Researcher: The target is a bacterial UmuDC operon-like protein, or possibly one domain of it: MISSEGPEGTLRLDEVTLGFQPKPGCFALQVRGDSMKNAGIFSGDTVVVEPNASPRENQIVAALIDGECTLKRLVRVKGRYFLKAENPSYPELHPRADLVIQGVVRAVIRRLD

The starting binder is an antibody Fv: VH: EVQLQQSGPELVQPGASVKISCKTSGYDFTKSIMHWVKQSHGKSLEWIGGIVVRINLISYKQSFKDKATLTVDKSSSTAYMELNSLTSEDSAVYYCATLQRGYWGQGTLVTVSA VL: DILLTQSPAILSVSPGERVSFSCRASQSILNGVHWFQQRINGSPRLLIEYASILASGIPSRFSGSGSGTDFTLTINSVESEDIADYYCQQSLYLEGTFGSGTKLEIK

This is the structural model for those sequences.
């Protein structure tokens, strides 16, 4: 659904690399920072993202916020949806940022070396 | 004041290309997503594609993938759309828009003479 | 691909009447719908963001509701300046899908 082809050329893995097939498929992102540490996702992990899935409450999503890719938990408060970091040191995300969902996180892959 | 100022109307021959500009001011261009929208006369709005300006991530509607090319110039806060191999079916008004923010350009009329 | 189905294609009402516009998504998009108004010869104008939030400068007679797959734009008391086409737009994903629009006519 979403294509990541750009005239500037190469996207680096540490900025979020979007892999796109002619048909919808999962892609991988490398995690930077610790905003999701309470969900067991740490800097250096790789997450597998399913694009175009309908997100549900309590899932972890990959989102574009103010032009940057980040991981957040989808929460529902008083009937409204918000994106929240899984780290008490990060404030809750306000819904008025430039925000789109890239997909739902389905797996975490961690190298132990 | 937020402005999205598009380049003026284009009258072109079949087979030619056109490059429409969208100069922005009054907001942080680099944080935004710039979208392009086609509207043929008397028809509905049709999404062409969008570019996430900060990271230069581009998405196209499949039917426009070989028709449109989206670029940005961050230093001038300007977005561009090039349409190639024009036919009469490409005659339309083309808008740039920050759909998430709700700002729209004034539209650029492209007329492809038969 | 997410499809947005707007119905009806045309609404014809008298001044002062309450009117509602329907938008249905082919899959859940949470509350990720914007509503736009387009008057003749004009660019679209944002009315409602995120299904229910009134955009800045928009009269309070406009409101939005819904979540998931079913969304409604309502004009509580239609005025002559409201003659326009109305579009719903999916704002959850990067793809900026639009509905086909509903034309509002005043009798």
């Amino acid at each position: 659904m979403i294509s990541s082809e750009g005239p500037e050329g190469t996207l680096r893995l540490d900025e979020v690399t979007l892999g796109f097939q002619p048909k919808p498929g999962c892609f991988a992102l490398q995690v930077r920072g610790d905003s999701m540490k309470n969900a067991g996702i740490f800097s250096g992990d790789t997450v597998v993202v399913e694009p175009n899935a309908s997100p549900r409450e309590n899932q972890i999503v990959a989102a574009l916020i103010d032009g940057e890719c980040t991981l957040k938990r989808l929460v529902r408060v008083k009937g409204r949806y918000f994106l929240k970091a899984e780290n008490p040191s990060y404030p809750e995300l306000h819904p008025r940022a430039d925000l789109v969902i890239q997909g739902v996180v389905r797996a975490v892959i961690r190298r132990l070396d | 004041e937020v402005q999205l100022q598009q380049s003026g109307p284009e009258l072109v021959q079949p087979g030619a290309s056109v490059k429409i500009s969208c100069k922005t001011s009054g907001y942080d261009f680099t944080k935004s997503i710039m979208h392009w929208v086609k509207q043929s006369h008397g028809k509905s709005l049709e999404w062409i594609g969008g570019i996430v300006v900060r990271i230069n991530l581009i998405s196209y509607k499949q039917s426009f993938k070989d028709k449109a090319t989206l670029t940005v110039d961050k230093s001038s806060s300007t977005a561009y759309m090039e349409l190639n191999s024009l036919t009469s079916e490409d005659s339309a008004v083309y808008y740039c828009a920050t759909l998430q923010r709700g700002y729209w350009g004034q539209g650029t009329l492209v007329t492809v003479s038969a | 691909d997410i499809l947005l189905t707007q119905s009806p294609a045309i609404l014809s009402v008298s001044p002062g009447e309450r009117v509602s516009f329907s938008c249905r998504a082919s899959q859940s998009i949470l509350n990720g719908v914007h509503w736009f108004q387009q008057r003749i010869n004009g660019s679209p104008r944002l009315l409602i963001e995120y299904a229910s939030i009134l955009a800045s400068g928009i009269p309070s007679r406009f409101s939005g509701s819904g979540s998931g797959t079913d969304f409604t734009l309502t004009i509580n008391s239609v005025e002559s300046e409201d003659i326009a086409d109305y579009y719903c737009q999916q704002s959850l994903y990067l793809e900026g899908t639009f509905g086909s629009g509903t034309k509002l006519e005043i009798k």

Where do they meet?

Modeller: On a patch of target strands and loops. HC and LC mark the binder's heavy and light chains, and numbering is sequential along each chain. All structures and binding effects here come from computation, not measurement.

HC R54 and HC R101 form salt bridges with target E68 and D98, respectively, while HC I33 and HC Q100 rest on target V100. LC L30 lies against target P55, L74 and Y81. LC Q27 and LC S28 hydrogen-bond to target S54, and LC L92 pairs backbone to backbone with target I101.

Researcher: What does LC S52D, in CDR-L2, do?

Modeller: It is predicted to be harmless, with no clear gain. Serine only grazes target R80, whereas aspartate forms a salt bridge with it. The attraction may be offset by the cost of taking water away from the charges. The starting design remains the template, meaning the best design so far, on which each candidate is built.

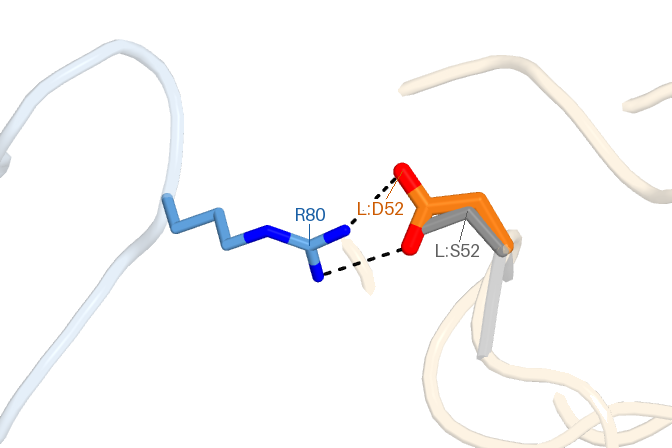
LC S52D beside target R80, with the old side chain gray, the new one orange and the target blue. Here and below, any dashes link polar atoms that lie close in one sampled model; the text counts only contacts that most of the models share.

Researcher: And LC S91T, in CDR-L3?

Modeller: The mutation is computed to be neutral. Serine and threonine both make only marginal contact with target L99 and V100, so the added methyl group finds no real packing. The template keeps serine.

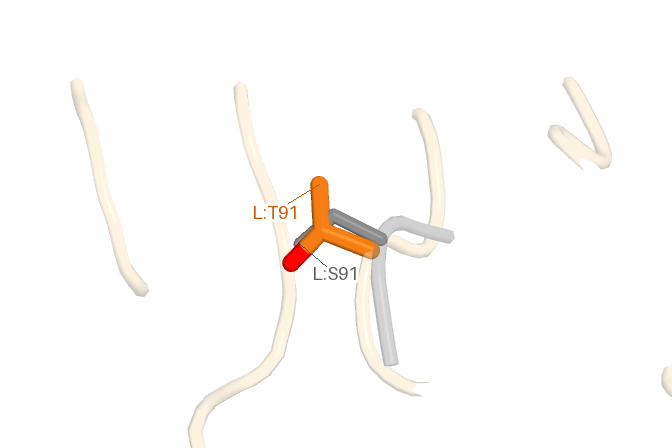
LC S91T, with no target residue near enough to be drawn.

Researcher: How does LC L30Y, in CDR-L1, fare?

Modeller: It is predicted to diminish binding and is dropped. Tyrosine keeps leucine's contacts with target P55, L74 and Y81 and adds a hydrogen bond to the P55 backbone. Elsewhere, HC I55 meets target L64 and HC R101 gains a salt bridge with target D66. These gains don't explain the result. Possibly this largely nonpolar patch accommodates leucine more easily than a larger, rigid ring with a polar tip.

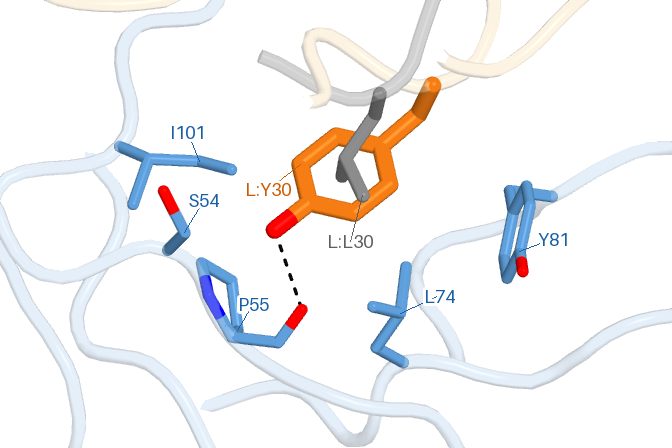
LC L30Y among target S54, P55, L74, Y81 and I101.

Researcher: What about HC I58T, in CDR-H2?

Modeller: Predicted binding is essentially unchanged. Neither isoleucine nor the smaller, more polar threonine keeps a consistent contact with the target, so there seems little to gain or lose. Isoleucine stays.

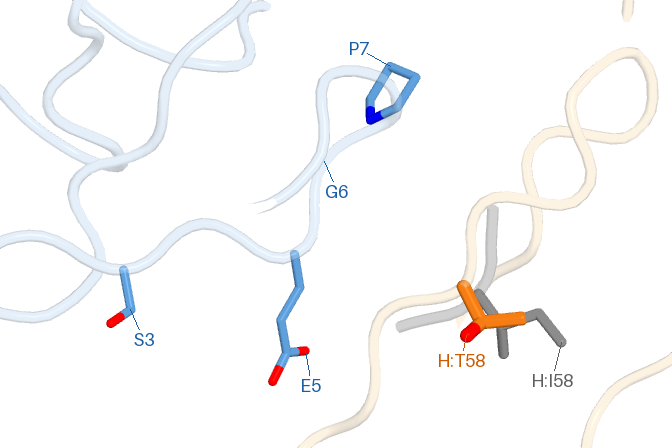
HC I58T with target S3, E5, G6 and P7.

Researcher: What happens with LC N31D, in CDR-L1?

Modeller: It is predicted to stabilize the complex, and this candidate becomes the template. Aspartate has nearly the shape of asparagine but carries a negative charge, and both merely brush target Y81. The new contact is on the other chain, a hydrogen bond between the backbones of HC K31 and target G67. That could reflect a small shift in how the Fv sits, but the local contacts don't account for the benefit.

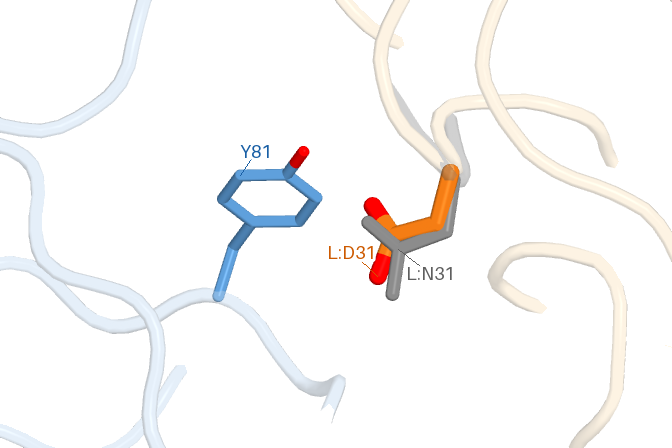
LC N31D next to target Y81.

Researcher: What is the effect of LC Y93V, in CDR-L3?

Modeller: It is predicted to be neither helpful nor harmful. Tyrosine lies against target N52 and I101 and hydrogen-bonds to the backbone of target A53. Valine only skims target V100 and I101, and HC Q100 loses its packing against target V100. Since those losses are tolerated, tyrosine's contacts may come with an offsetting cost. The template is unchanged.

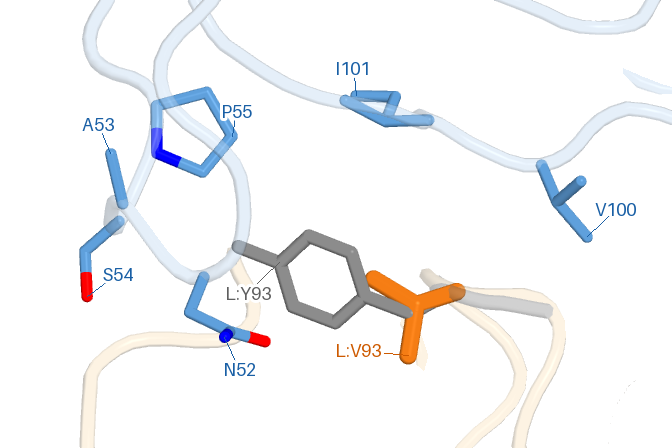
LC Y93V with target N52, A53, S54, P55, V100 and I101.

Researcher: And HC L57K, in CDR-H2?

Modeller: This candidate is computed to be on a par with the template and is not adopted. Leucine rests against target P7, while lysine makes only glancing contact with target L64 and Q102. The new charge finds no partner, and the proline contact appears dispensable.

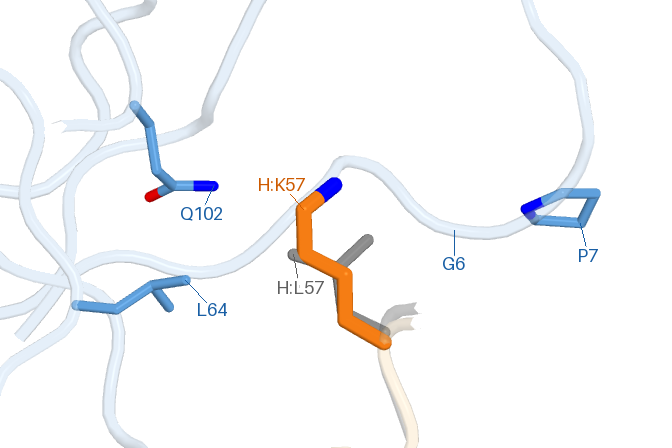
HC L57K with target G6, P7, L64 and Q102.

Researcher: How does LC Y50M, in CDR-L2, turn out?

Modeller: It is predicted to be harmless, though no improvement. Methionine cannot make tyrosine's hydrogen bond to the backbone of target R96, and it scarcely reaches target R80. Meanwhile LC S52 gains a hydrogen bond to that same R80, and HC R101 loses its packing against target A97. The changes may roughly cancel, and tyrosine stays.

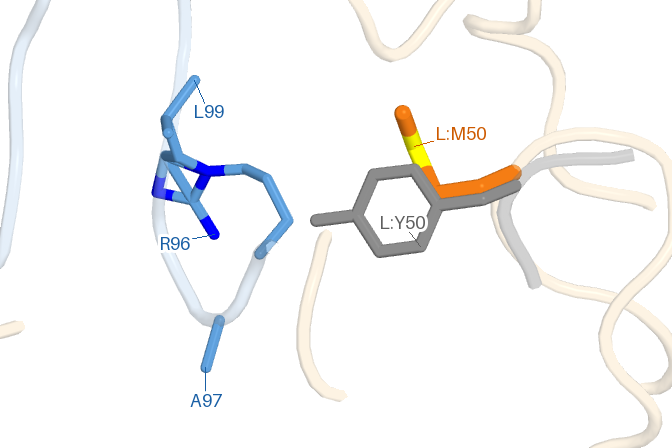
LC Y50M near target R96, A97 and L99.

Researcher: Back in CDR-L1, what does LC D31F do?

Modeller: The computed effect is neutral. Where aspartate just brushes target Y81, phenylalanine settles against target Y81, L83, P95 and L99, a nonpolar surface suited to a ring. HC I55 also meets target L64, and HC Q100 hydrogen-bonds to the backbones of target D98 and L99.

However, the bond between HC K31 and target G67 disappears, and both HC I33 and HC Q100 lose their packing against target V100. The binder seems to trade one set of contacts for another, so the template keeps aspartate.

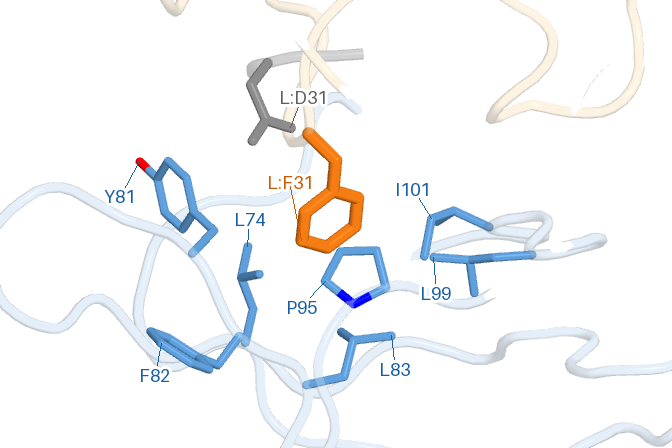
LC D31F among target L74, Y81, F82, L83, P95, L99 and I101.

Researcher: What about LC Y93F, in CDR-L3?

Modeller: It is predicted to boost binding, and it joins LC N31D in the template. Removing the hydroxyl removes the hydrogen bond to the target A53 backbone, but the ring now lies against A53 as well as target N52 and I101. A hydroxyl must shed water to enter an interface, and here its hydrogen bond may not repay that cost. Phenylalanine would offer the packing without the penalty.

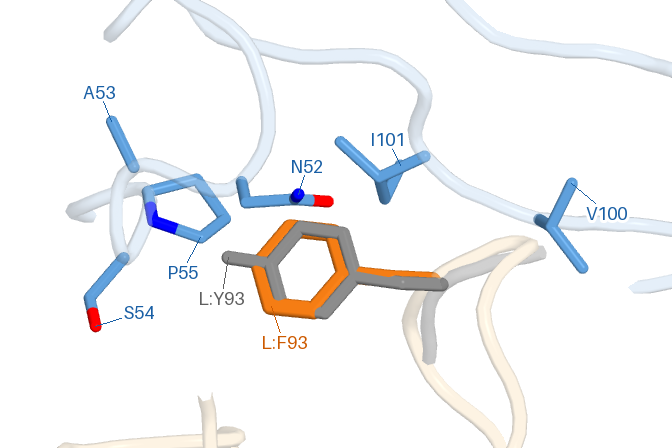
LC Y93F with target N52, A53, S54, P55, V100 and I101.

Researcher: And HC L57F, in CDR-H2?

Modeller: Predicted stability stays about the same. In the current template, leucine only grazes target L64 and Q102, and phenylalanine makes no lasting contact at all. The ring apparently finds no surface to settle on, and it is not kept.

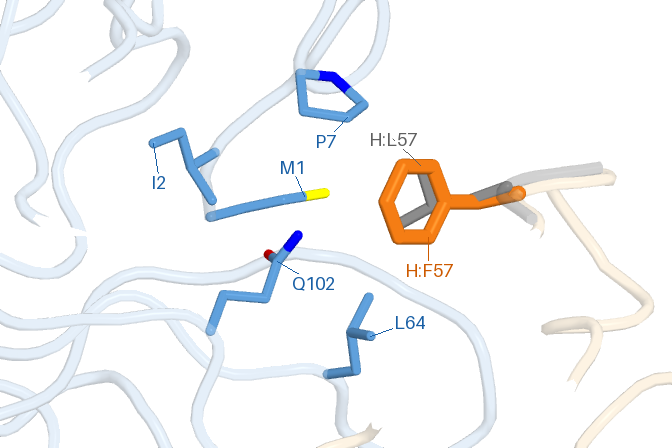
HC L57F with target M1, I2, P7, L64 and Q102.

Researcher: How does LC F93S, in CDR-L3, compare?

Modeller: It is computed to be unfavorable, so phenylalanine stays. Serine gives up the ring's packing against target N52, A53 and I101, leaving faint contact with target V100 and I101. HC Q100 exchanges its packing against target V100 for a hydrogen bond to the target L99 backbone. The hydrogen bonds from HC K31 to target G67 and from LC Q27 to target N52 are lost too.

A small polar side chain probably leaves this surface poorly covered. Valine also lacks a ring and yet matched tyrosine, so nonpolar character may matter alongside size.

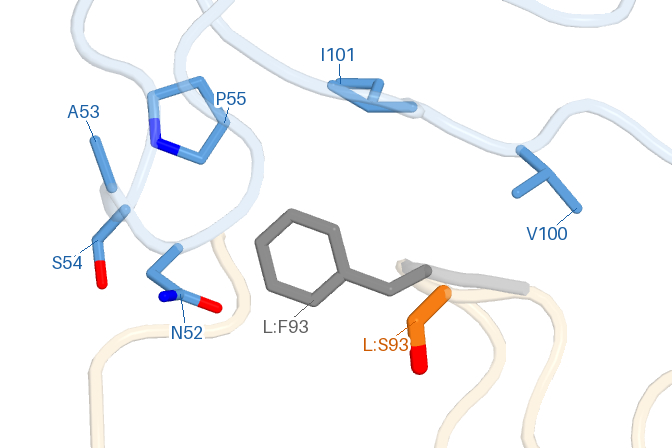
LC F93S with target N52, A53, S54, P55, V100 and I101.

Researcher: What comes of LC D31E, in CDR-L1?

Modeller: It is predicted to be harmless but no more helpful than aspartate, which is retained. The longer glutamate keeps the charge and lies against target R80, replacing the light touch on target Y81. As both acids and phenylalanine fare alike here, negative charge alone is unlikely to explain the advantage over asparagine.

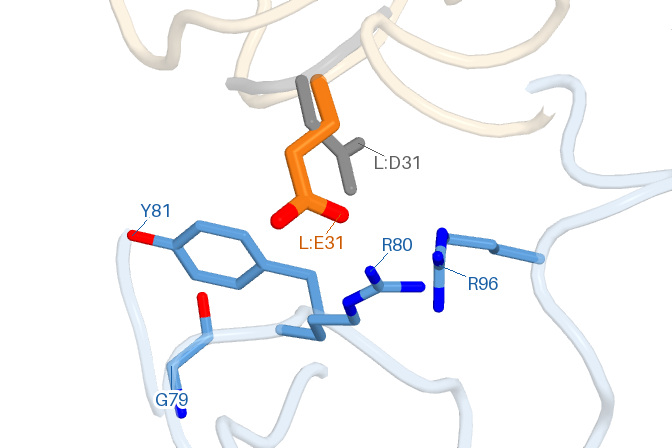
LC D31E near target G79, R80, Y81 and R96.

Researcher: And LC I53E, in CDR-L2?

Modeller: The mutation is predicted neither to stabilize nor to destabilize the complex. Isoleucine hardly reaches target R80 in this template, whereas glutamate lies against it and forms a salt bridge. As with LC S52D, pairing with this arginine brings no evident gain, perhaps because water already satisfies both charges. Isoleucine remains.

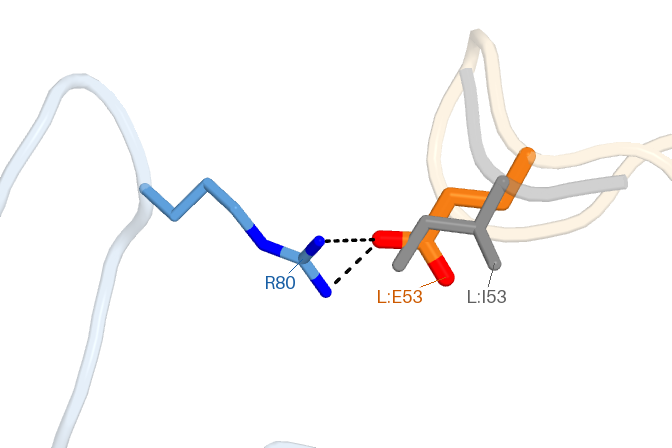
LC I53E beside target R80.

Researcher: What does HC L57M do in CDR-H2?

Modeller: It is computed to be neutral and is not carried forward. Flexible methionine makes fuller contact with target L64, where leucine only skims target L64 and Q102. With lysine and phenylalanine also making no clear difference, this position seems to contribute little.

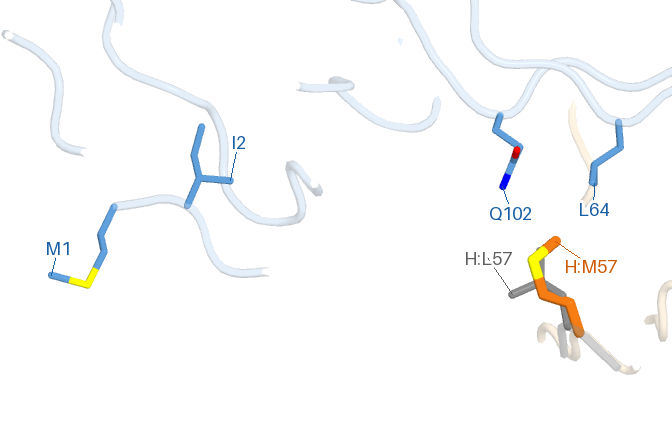
HC L57M with target M1, I2, L64 and Q102.

Researcher: How about LC S28K, in CDR-L1?

Modeller: Binding is predicted to hold steady. Both residues hydrogen-bond to target S54 through their own backbone, which probably explains why such a different side chain is tolerated. The template keeps serine.

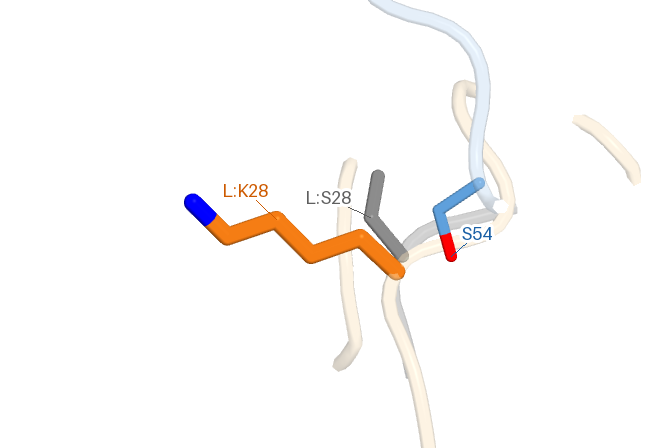
LC S28K next to target S54.

Researcher: And LC I53P, in CDR-L2?

Modeller: It is predicted to be harmless, without benefit, and is not adopted. Proline loses isoleucine's slight contact with target R80, while LC Y50 gains packing against target A97. Proline restricts the backbone, but this loop appears to accommodate it.

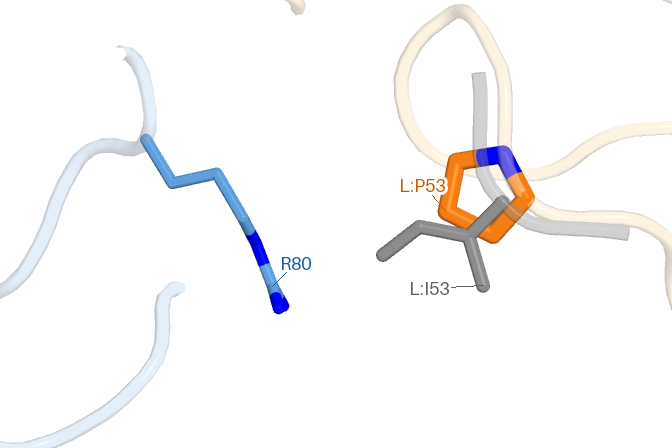
LC I53P near target R80.

Researcher: Which design is best overall?

Modeller: The template carrying LC N31D and LC Y93F: VH: EVQLQQSGPELVQPGASVKISCKTSGYDFTKSIMHWVKQSHGKSLEWIGGIVVRINLISYKQSFKDKATLTVDKSSSTAYMELNSLTSEDSAVYYCATLQRGYWGQGTLVTVSA VL: DILLTQSPAILSVSPGERVSFSCRASQSILDGVHWFQQRINGSPRLLIEYASILASGIPSRFSGSGSGTDFTLTINSVESEDIADYYCQQSLFLEGTFGSGTKLEIK

It is computed to be far more favorable than the starting design, although confidence in its predicted interface is only moderate.

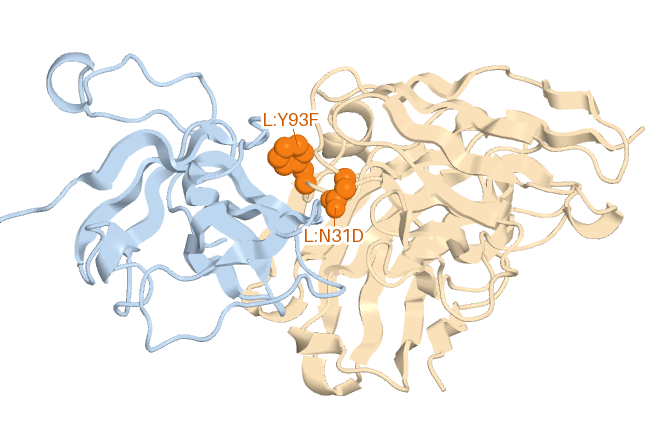
The whole final complex, with the target pale blue, the binder pale orange and the side chains of LC D31 and LC F93 as orange spheres.

Researcher: So what does this target want from a binder?

Modeller: The predictions favor nonpolar side chains of suitable shape at two positions: phenylalanine at LC 93, against target N52, A53 and I101, and leucine at LC 30, against target P55, L74 and Y81. At LC 31 they favor aspartate over asparagine, with glutamate and phenylalanine doing about as well.

The modelled interface also rests on the arginines HC R54 and HC R101 opposite target E68 and D98, on HC I33 and HC V52 against target V100 and L64, and on backbone hydrogen bonds from LC L92, LC S28 and HC K31. Of these, only LC 28 is varied here, so the preferences of the others are inferred from their contacts.

The predictions argue against serine at LC 93 and tyrosine at LC 30. They show no clear reward for salt bridges to target R80 or for the substitutions at HC 57 and HC 58. Against this target, an added contact does not by itself mean better predicted binding.